# Mutating a minibinder against a GRAM domain-containing protein

The target is a GRAM domain-containing protein from Clupeocephala, a large group of bony fishes, and the sequence may cover only one domain.

Target sequence: MCKYITLLPCDWLRNSKQPPVPTYKQRLEDFKKLFKELPETERLLVDYPCALQRDILLQGRIYLSVNWVCFYSNVFRGTKITLTLKNITNMTREKTARFIPNAIQICTSTDKFFFTSFSAREKSYREFSRMWENTLLGKVRPCFTHLLLPATAHCPNRYSTRVYVQH

The starting binder has 74 residues and three helices: MTPQEFKERGIQNLLKTLDLMGVDPNSPAGREIMREGRKTYDRILSDPGITDEEIEKLMYELLEEVFRILEEAQ

The site on the target includes helical Tyr24 and Leu28, Arg43 in a loop, Leu45 and Val46 on a strand, Glu127 and Arg130 on another helix, and the stretch from Arg141 to Pro150. All structures and binding effects here come from computer prediction, not laboratory measurement.

## L63H and E71D

Predicted binding after L63H and E71D is much weaker. In the starting binder, Leu63 rests against target Leu148, while Glu71 lies against target Tyr24 and Leu28 and forms a salt bridge with Arg43. The mutant cannot be placed reliably. Histidine adds polarity to a greasy contact and aspartate shortens the acid's reach, so either could be responsible.

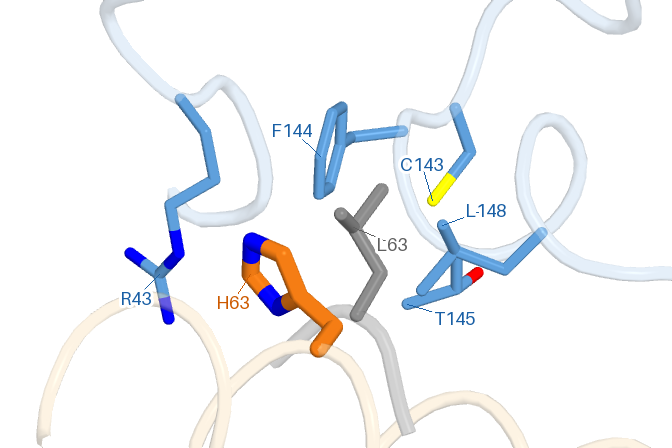
L63H near target Phe144, Thr145 and Leu148, with the old side chain gray, the new one orange and target residues blue. Only one of the repeated predictions is pictured each time, with dashes for its possible hydrogen bonds; the discussion ignores those that don't recur across predictions.

## G10M, L63Q and F67D

Applied together, G10M, L63Q and F67D are predicted to be highly detrimental to binding. Binder Gly10 grazes target Leu148 and Pro150, and binder Phe67 nestles among target Tyr24, Arg43, Leu45 and Val66. The new complex is uncertain. Burying aspartate in a largely hydrophobic patch is probably costly, but added bulk at position 10 and polarity at 63 are also suspects.

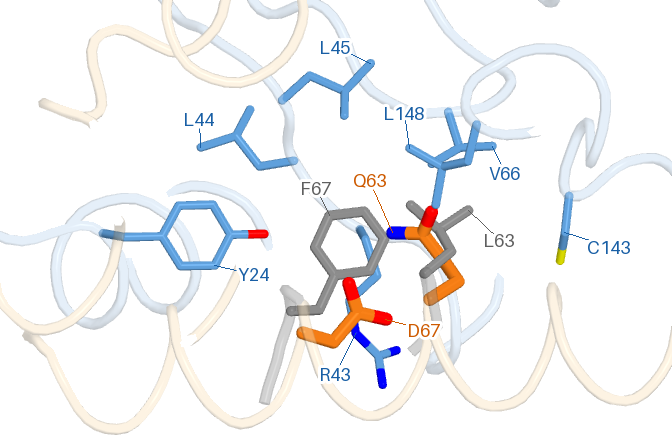
L63Q and F67D, laid onto the earlier pose, with target Tyr24, Arg43, Leu45, Val66 and Leu148.

## L14K

The prediction suggests that L14K leaves affinity far lower. Binder Leu14 only brushes target Leu148, and the lysine version has no dependable placement. So slight a contact hardly explains the loss; perhaps the charge disturbs the binder's own core or sits badly beside the target's leucine.

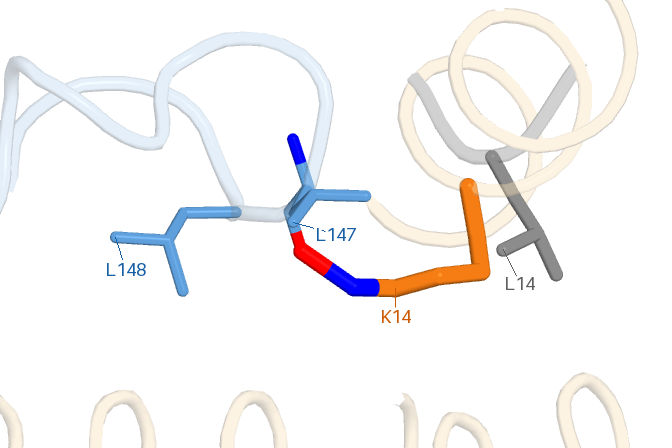
L14K beside target Leu147 and Leu148.

## D47Q and M59W

The computed verdict on D47Q and M59W is roughly neutral for binding. Binder Met59 touches target Thr145, Leu148 and Leu149, whereas tryptophan keeps only Leu149. Loop residue Asp47 has no consistent partner, while Gln47 makes a backbone hydrogen bond to target Asn157.

The binder shifts, its N-terminal end trading target Thr152 for His154 and Pro156, and its Met21 and Ile55 losing target Leu45 and Leu149, respectively. Gains and losses may cancel, and neither mutation is kept.

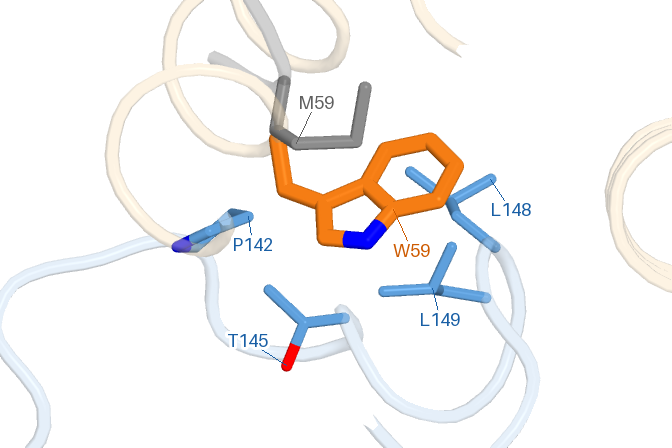
M59W with target Pro142, Thr145, Leu148 and Leu149.

## M21S, E56K and F67Y

Modelled binding after M21S, E56K and F67Y is far weaker, and the binder's position becomes unclear. Serine removes most of binder Met21, which lies against target Tyr24 and Leu45. Lysine puts a like charge where binder Glu56 pairs with target Arg141. Tyrosine adds a hydroxyl to the ring at binder position 67. Any of these could contribute.

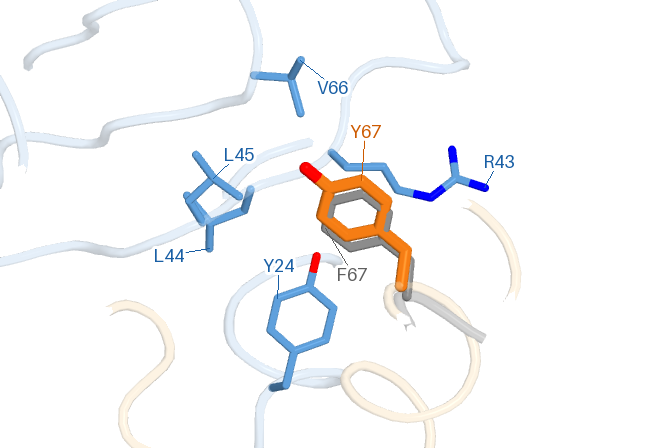
F67Y, laid onto the earlier pose, among target Tyr24, Arg43, Leu45 and Val66.

## E71L

On its own, E71L is predicted to be detrimental to binding. Leucine could in principle cover target Tyr24 and Leu28, but it cannot replace the glutamate's salt bridge to target Arg43. No trustworthy pose emerges. A reasonable inference is that this position needs both charge and reach, which would also fit the earlier design carrying E71D.

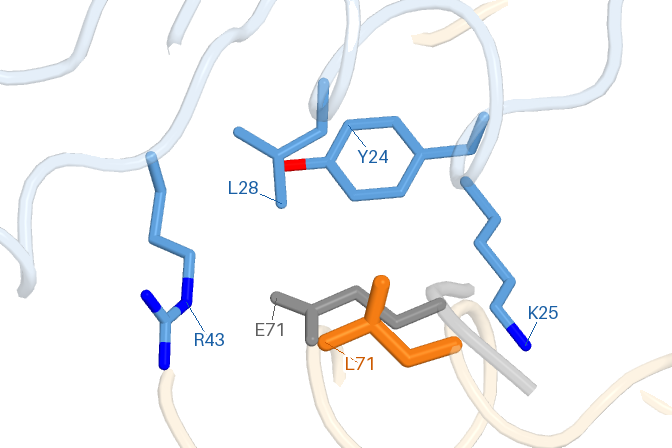
E71L near target Tyr24, Leu28 and Arg43.

## R9L and I55L

It would seem that R9L and I55L leave predicted affinity about where it was. Binder Leu9 leans on target Pro150 as arginine does, suggesting that the contact needs carbon rather than charge. Binder Leu55 retains isoleucine's contact with target Leu149 and also reaches Tyr159. With no clear gain, the starting binder remains the best design so far.

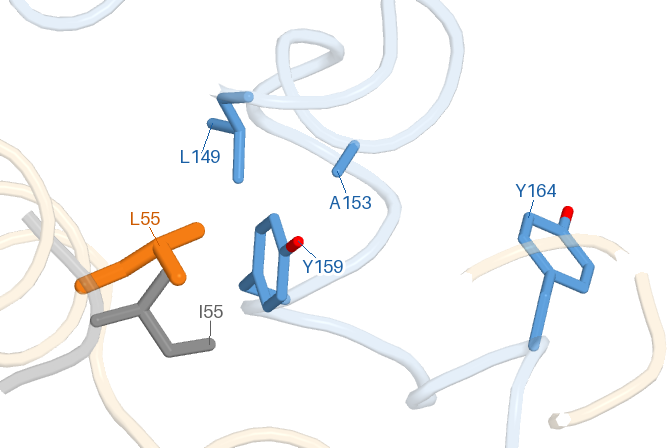
I55L with target Leu149, Ala153 and Tyr159.

## E56Q

E56Q comes out as essentially neutral for modelled binding and is not kept. Glutamine gives up the salt bridge to target Arg141, now only skimming it, and the pose shifts. That ion pair appears dispensable, perhaps because water competes for both charges.

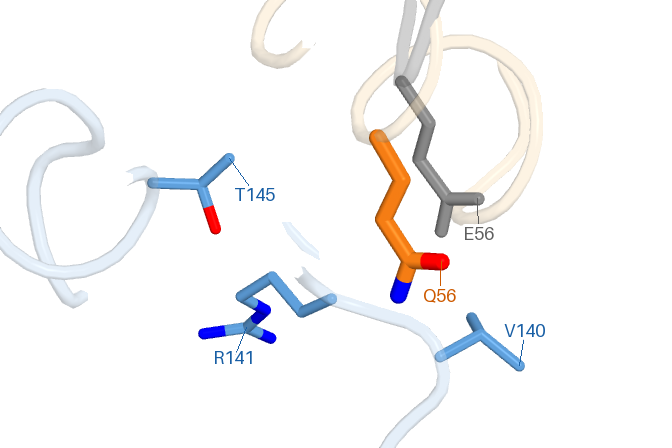
E56Q beside target Val140, Arg141 and Thr145.

## P3M, N13E and F67T

Binding after P3M, N13E and F67T is expected to be much weaker, with no reliable arrangement of the two chains. Binder Pro3 has no regular target contact. Binder Asn13 lies against target Leu148 and hydrogen-bonds to the backbone of Leu149; glutamate is longer and lacks asparagine's side-chain donor. Threonine also removes the ring at position 67, so the effects are entangled.

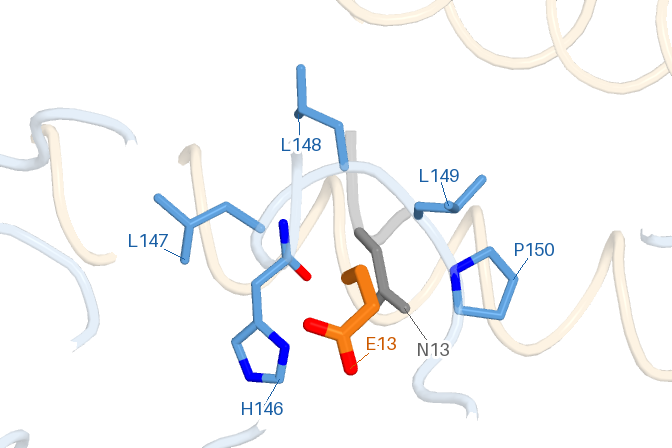
N13E alongside the target stretch from His146 to Pro150.

## F67T

Applied alone, F67T is predicted to be severely detrimental to binding. Small, polar threonine probably cannot fill the space that phenylalanine occupies among target Tyr24, Arg43, Leu45 and Val66, and the pose becomes uncertain. This mutation could account for the previous result by itself, so that design says little about P3M or N13E.

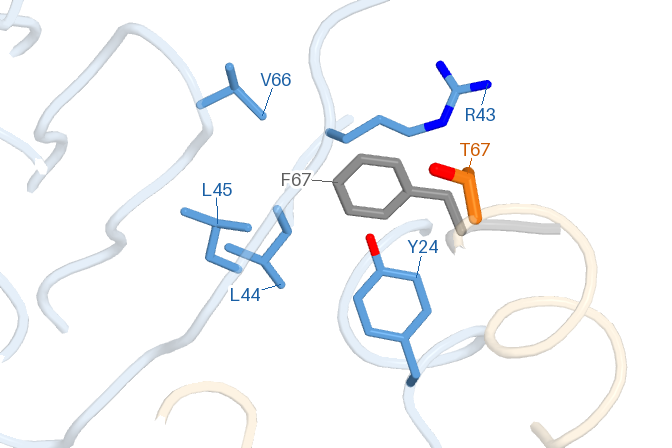
F67T, laid onto the earlier pose, facing target Tyr24, Arg43, Leu45 and Val66.

## G10I

G10I appears to leave modelled affinity far lower, and the binder finds no convincing placement. Glycine's light contact with target Leu148 and Pro150 may reflect a gap too narrow for a large side chain. Branched isoleucine would crowd it, as might the methionine tried earlier.

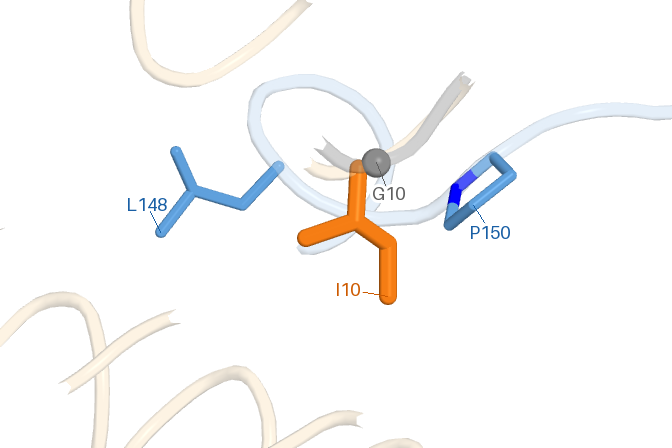
G10I, laid onto the earlier pose, next to target Leu148 and Pro150.

## R9M and L62V

The prediction for R9M and L62V is that they destabilize binding. Binder Arg9 contacts target Pro150 and binder Leu62 contacts target Leu148, but the mutant's contacts cannot be read with confidence. Because position 9 tolerated leucine, suspicion leans toward valine, which is shorter and less suited to helices, although it is not tested alone.

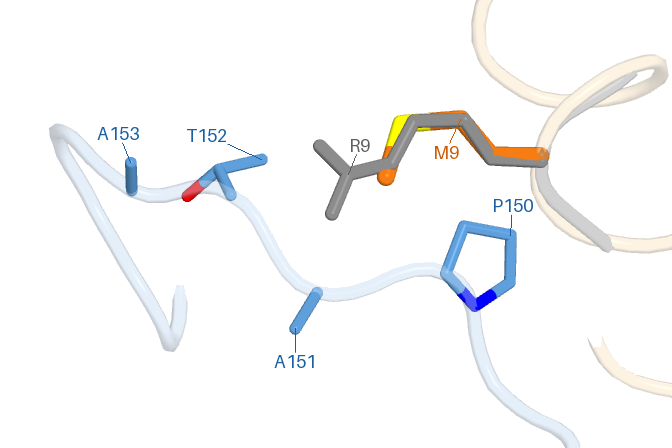
R9M, laid onto the earlier pose, near target Pro150, Ala151 and Thr152.

## K16H, E56Y and M59A

Predicted binding after K16H, E56Y and M59A is much stronger. Binder Lys16 grazes target Arg130, a like charge, whereas histidine hydrogen-bonds to both Glu127 and Arg130 of the target. Binder Tyr56 gives up the salt bridge but spreads across target Arg141, Pro142, Thr145 and Leu149. Ala59 keeps only target Leu149 from methionine's contacts, possibly making room for the tyrosine.

Binder Thr17 also moves from target Leu148 to Leu147, hydrogen-bonding to its backbone. No single mutation can take the credit, and all three pass into the best design so far.

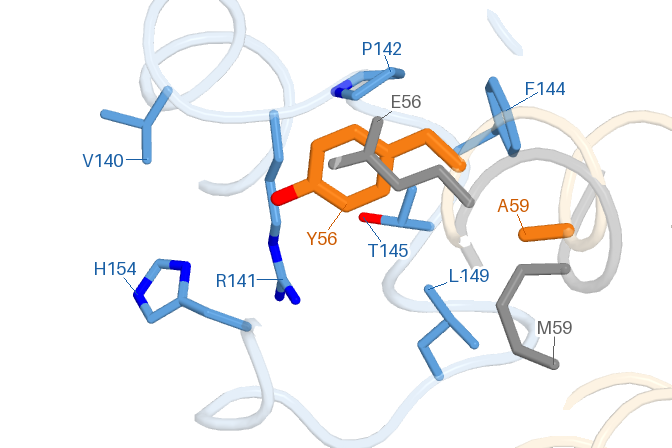
E56Y and M59A with target Arg141, Pro142, Thr145 and Leu149.

## G10S

Added to this binder, G10S is predicted to be beneficial for binding, and it is carried forward. Serine lightly touches target Leu149 as well as Leu148 and Pro150. Binder Phe6 and Tyr41 gain contact with target Leu149 as binder Ile55 and Tyr56 lose it, and binder Asn13 gains a hydrogen bond to the backbone of target His146. Serine is plausibly small enough for a gap that excludes isoleucine, and it may steady the helix better than glycine.

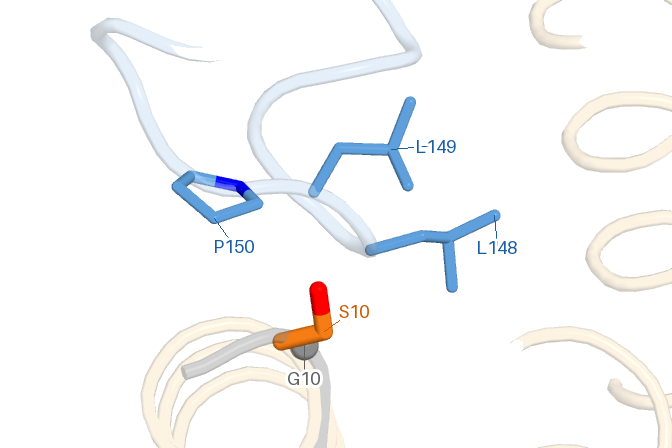
G10S against target Leu148, Leu149 and Pro150.

## L70F

L70F would seem to leave computed affinity far lower. Phenylalanine contacts target Tyr24 as leucine does, and binder Gln74 gains a hold on that residue too. However, binder Met21 loses target Tyr24 and Leu45, and binder His16 loses its hydrogen bond to target Glu127. The larger ring may be prying the first helix away, so Leu70 stays.

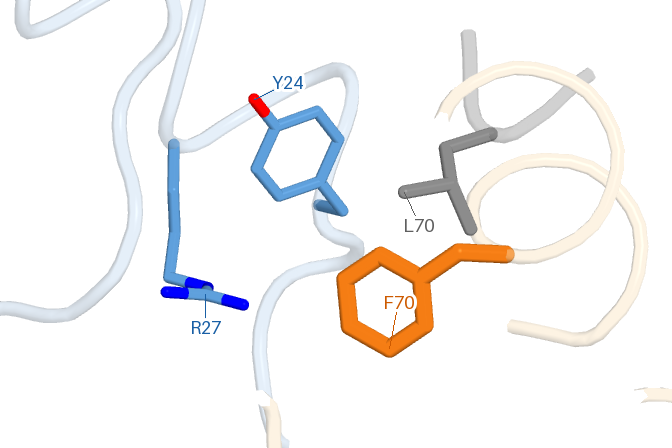
L70F beside target Tyr24 and Arg27.

## Y60E and E64M

The modelled verdict on Y60E and E64M is stabilizing for binding, and both join the best design so far. Binder Glu60 lies against target Phe144 as tyrosine does. Binder Glu64, originally paired with target Arg43, by now hardly reaches it, and methionine has no lasting target contact. Binder Glu71 regains close packing with Arg43, while binder Tyr41 and Leu63 lose packing with target Leu148. These changes do not clearly explain the gain or show which mutation supplies it.

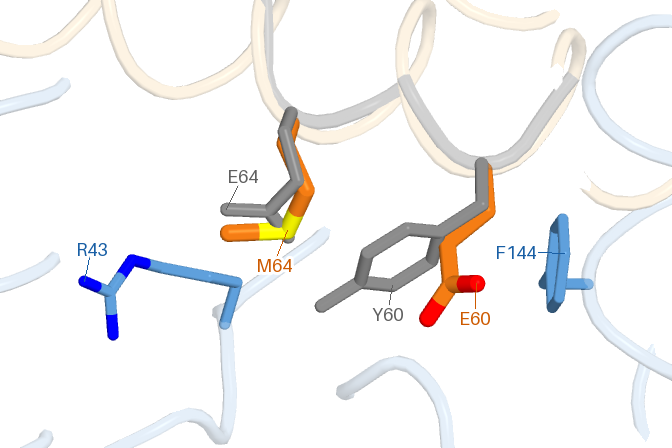
Y60E and E64M with target Arg43 and Phe144.

## N13Y, I55V and L63Q

Expected binding after N13Y, I55V and L63Q is far weaker. Binder Tyr13 covers target Leu147 through Pro150 and hydrogen-bonds to Asn134, but lacks asparagine's bond to the Leu149 backbone. Val55, like isoleucine, just brushes target Leu149. Binder Gln63 keeps target Leu147 but exchanges Phe144 for Leu148.

The pose shifts, pulling binder Met1 and Phe6 off target Pro150, and Phe6 off Leu149 too. The bulky tyrosine may displace the first helix, though the polar glutamine could also contribute. None of the three is kept.

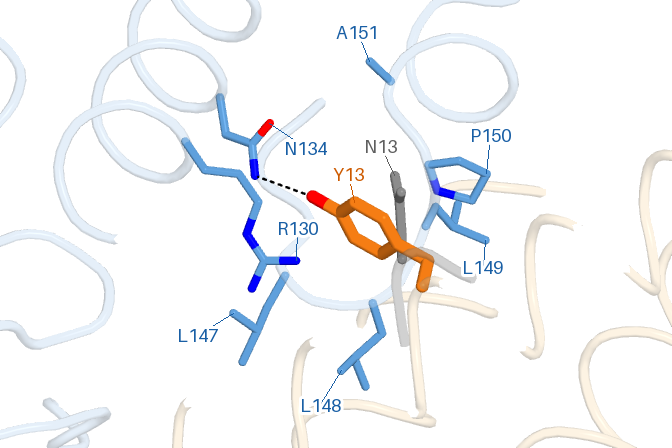
N13Y with target Asn134 and Leu147 through Pro150.

## What this target wants from a binder

The best design overall carries G10S, K16H, E56Y, M59A, Y60E and E64M. It has a confidently modelled interface and is predicted to bind far better than the start.

Final sequence: MTPQEFKERSIQNLLHTLDLMGVDPNSPAGREIMREGRKTYDRILSDPGITDEEIYKLAEELLMEVFRILEEAQ

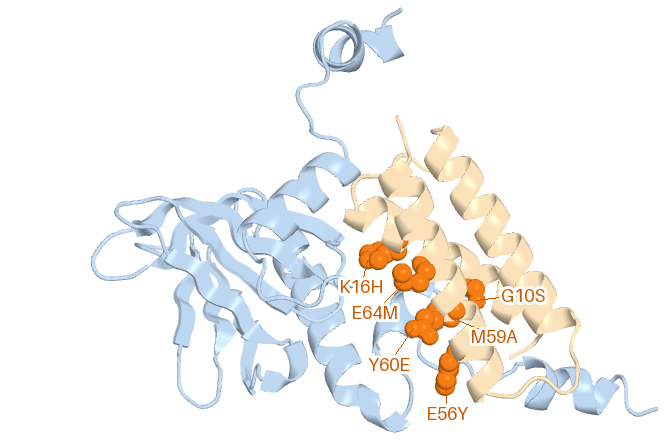
The whole final complex, with the target pale blue, the binder pale orange and side chains that differ from the start as orange spheres.

Around target Tyr24, Arg43 and Leu45, the predictions favor phenylalanine at binder position 67, leucine at 70 and glutamate at 71, with Met21 alongside. They disfavor a small polar residue at 67, a ring at 70 and losing the acid at 71.

Along target Phe144 to Pro150, they favor a small residue, preferably serine, at binder position 10, and leucine over lysine at 14. The final binder also holds this stretch through backbone hydrogen bonds from Asn13, Thr17 and Tyr41 and hydrophobic contacts from Phe6, Leu62 and Leu63. Designs replacing Asn13, Leu62 or Leu63 all fare worse in prediction, though always with other mutations present.

The largest predicted gain combines histidine at binder position 16, facing target Glu127 and Arg130, with tyrosine at 56 and alanine at 59. Glu60 and Met64 are likewise favored only as a set. The salt bridge to target Arg141 appears optional, and extra contacts seem to be a poor trade when they dislodge the binder's first helix.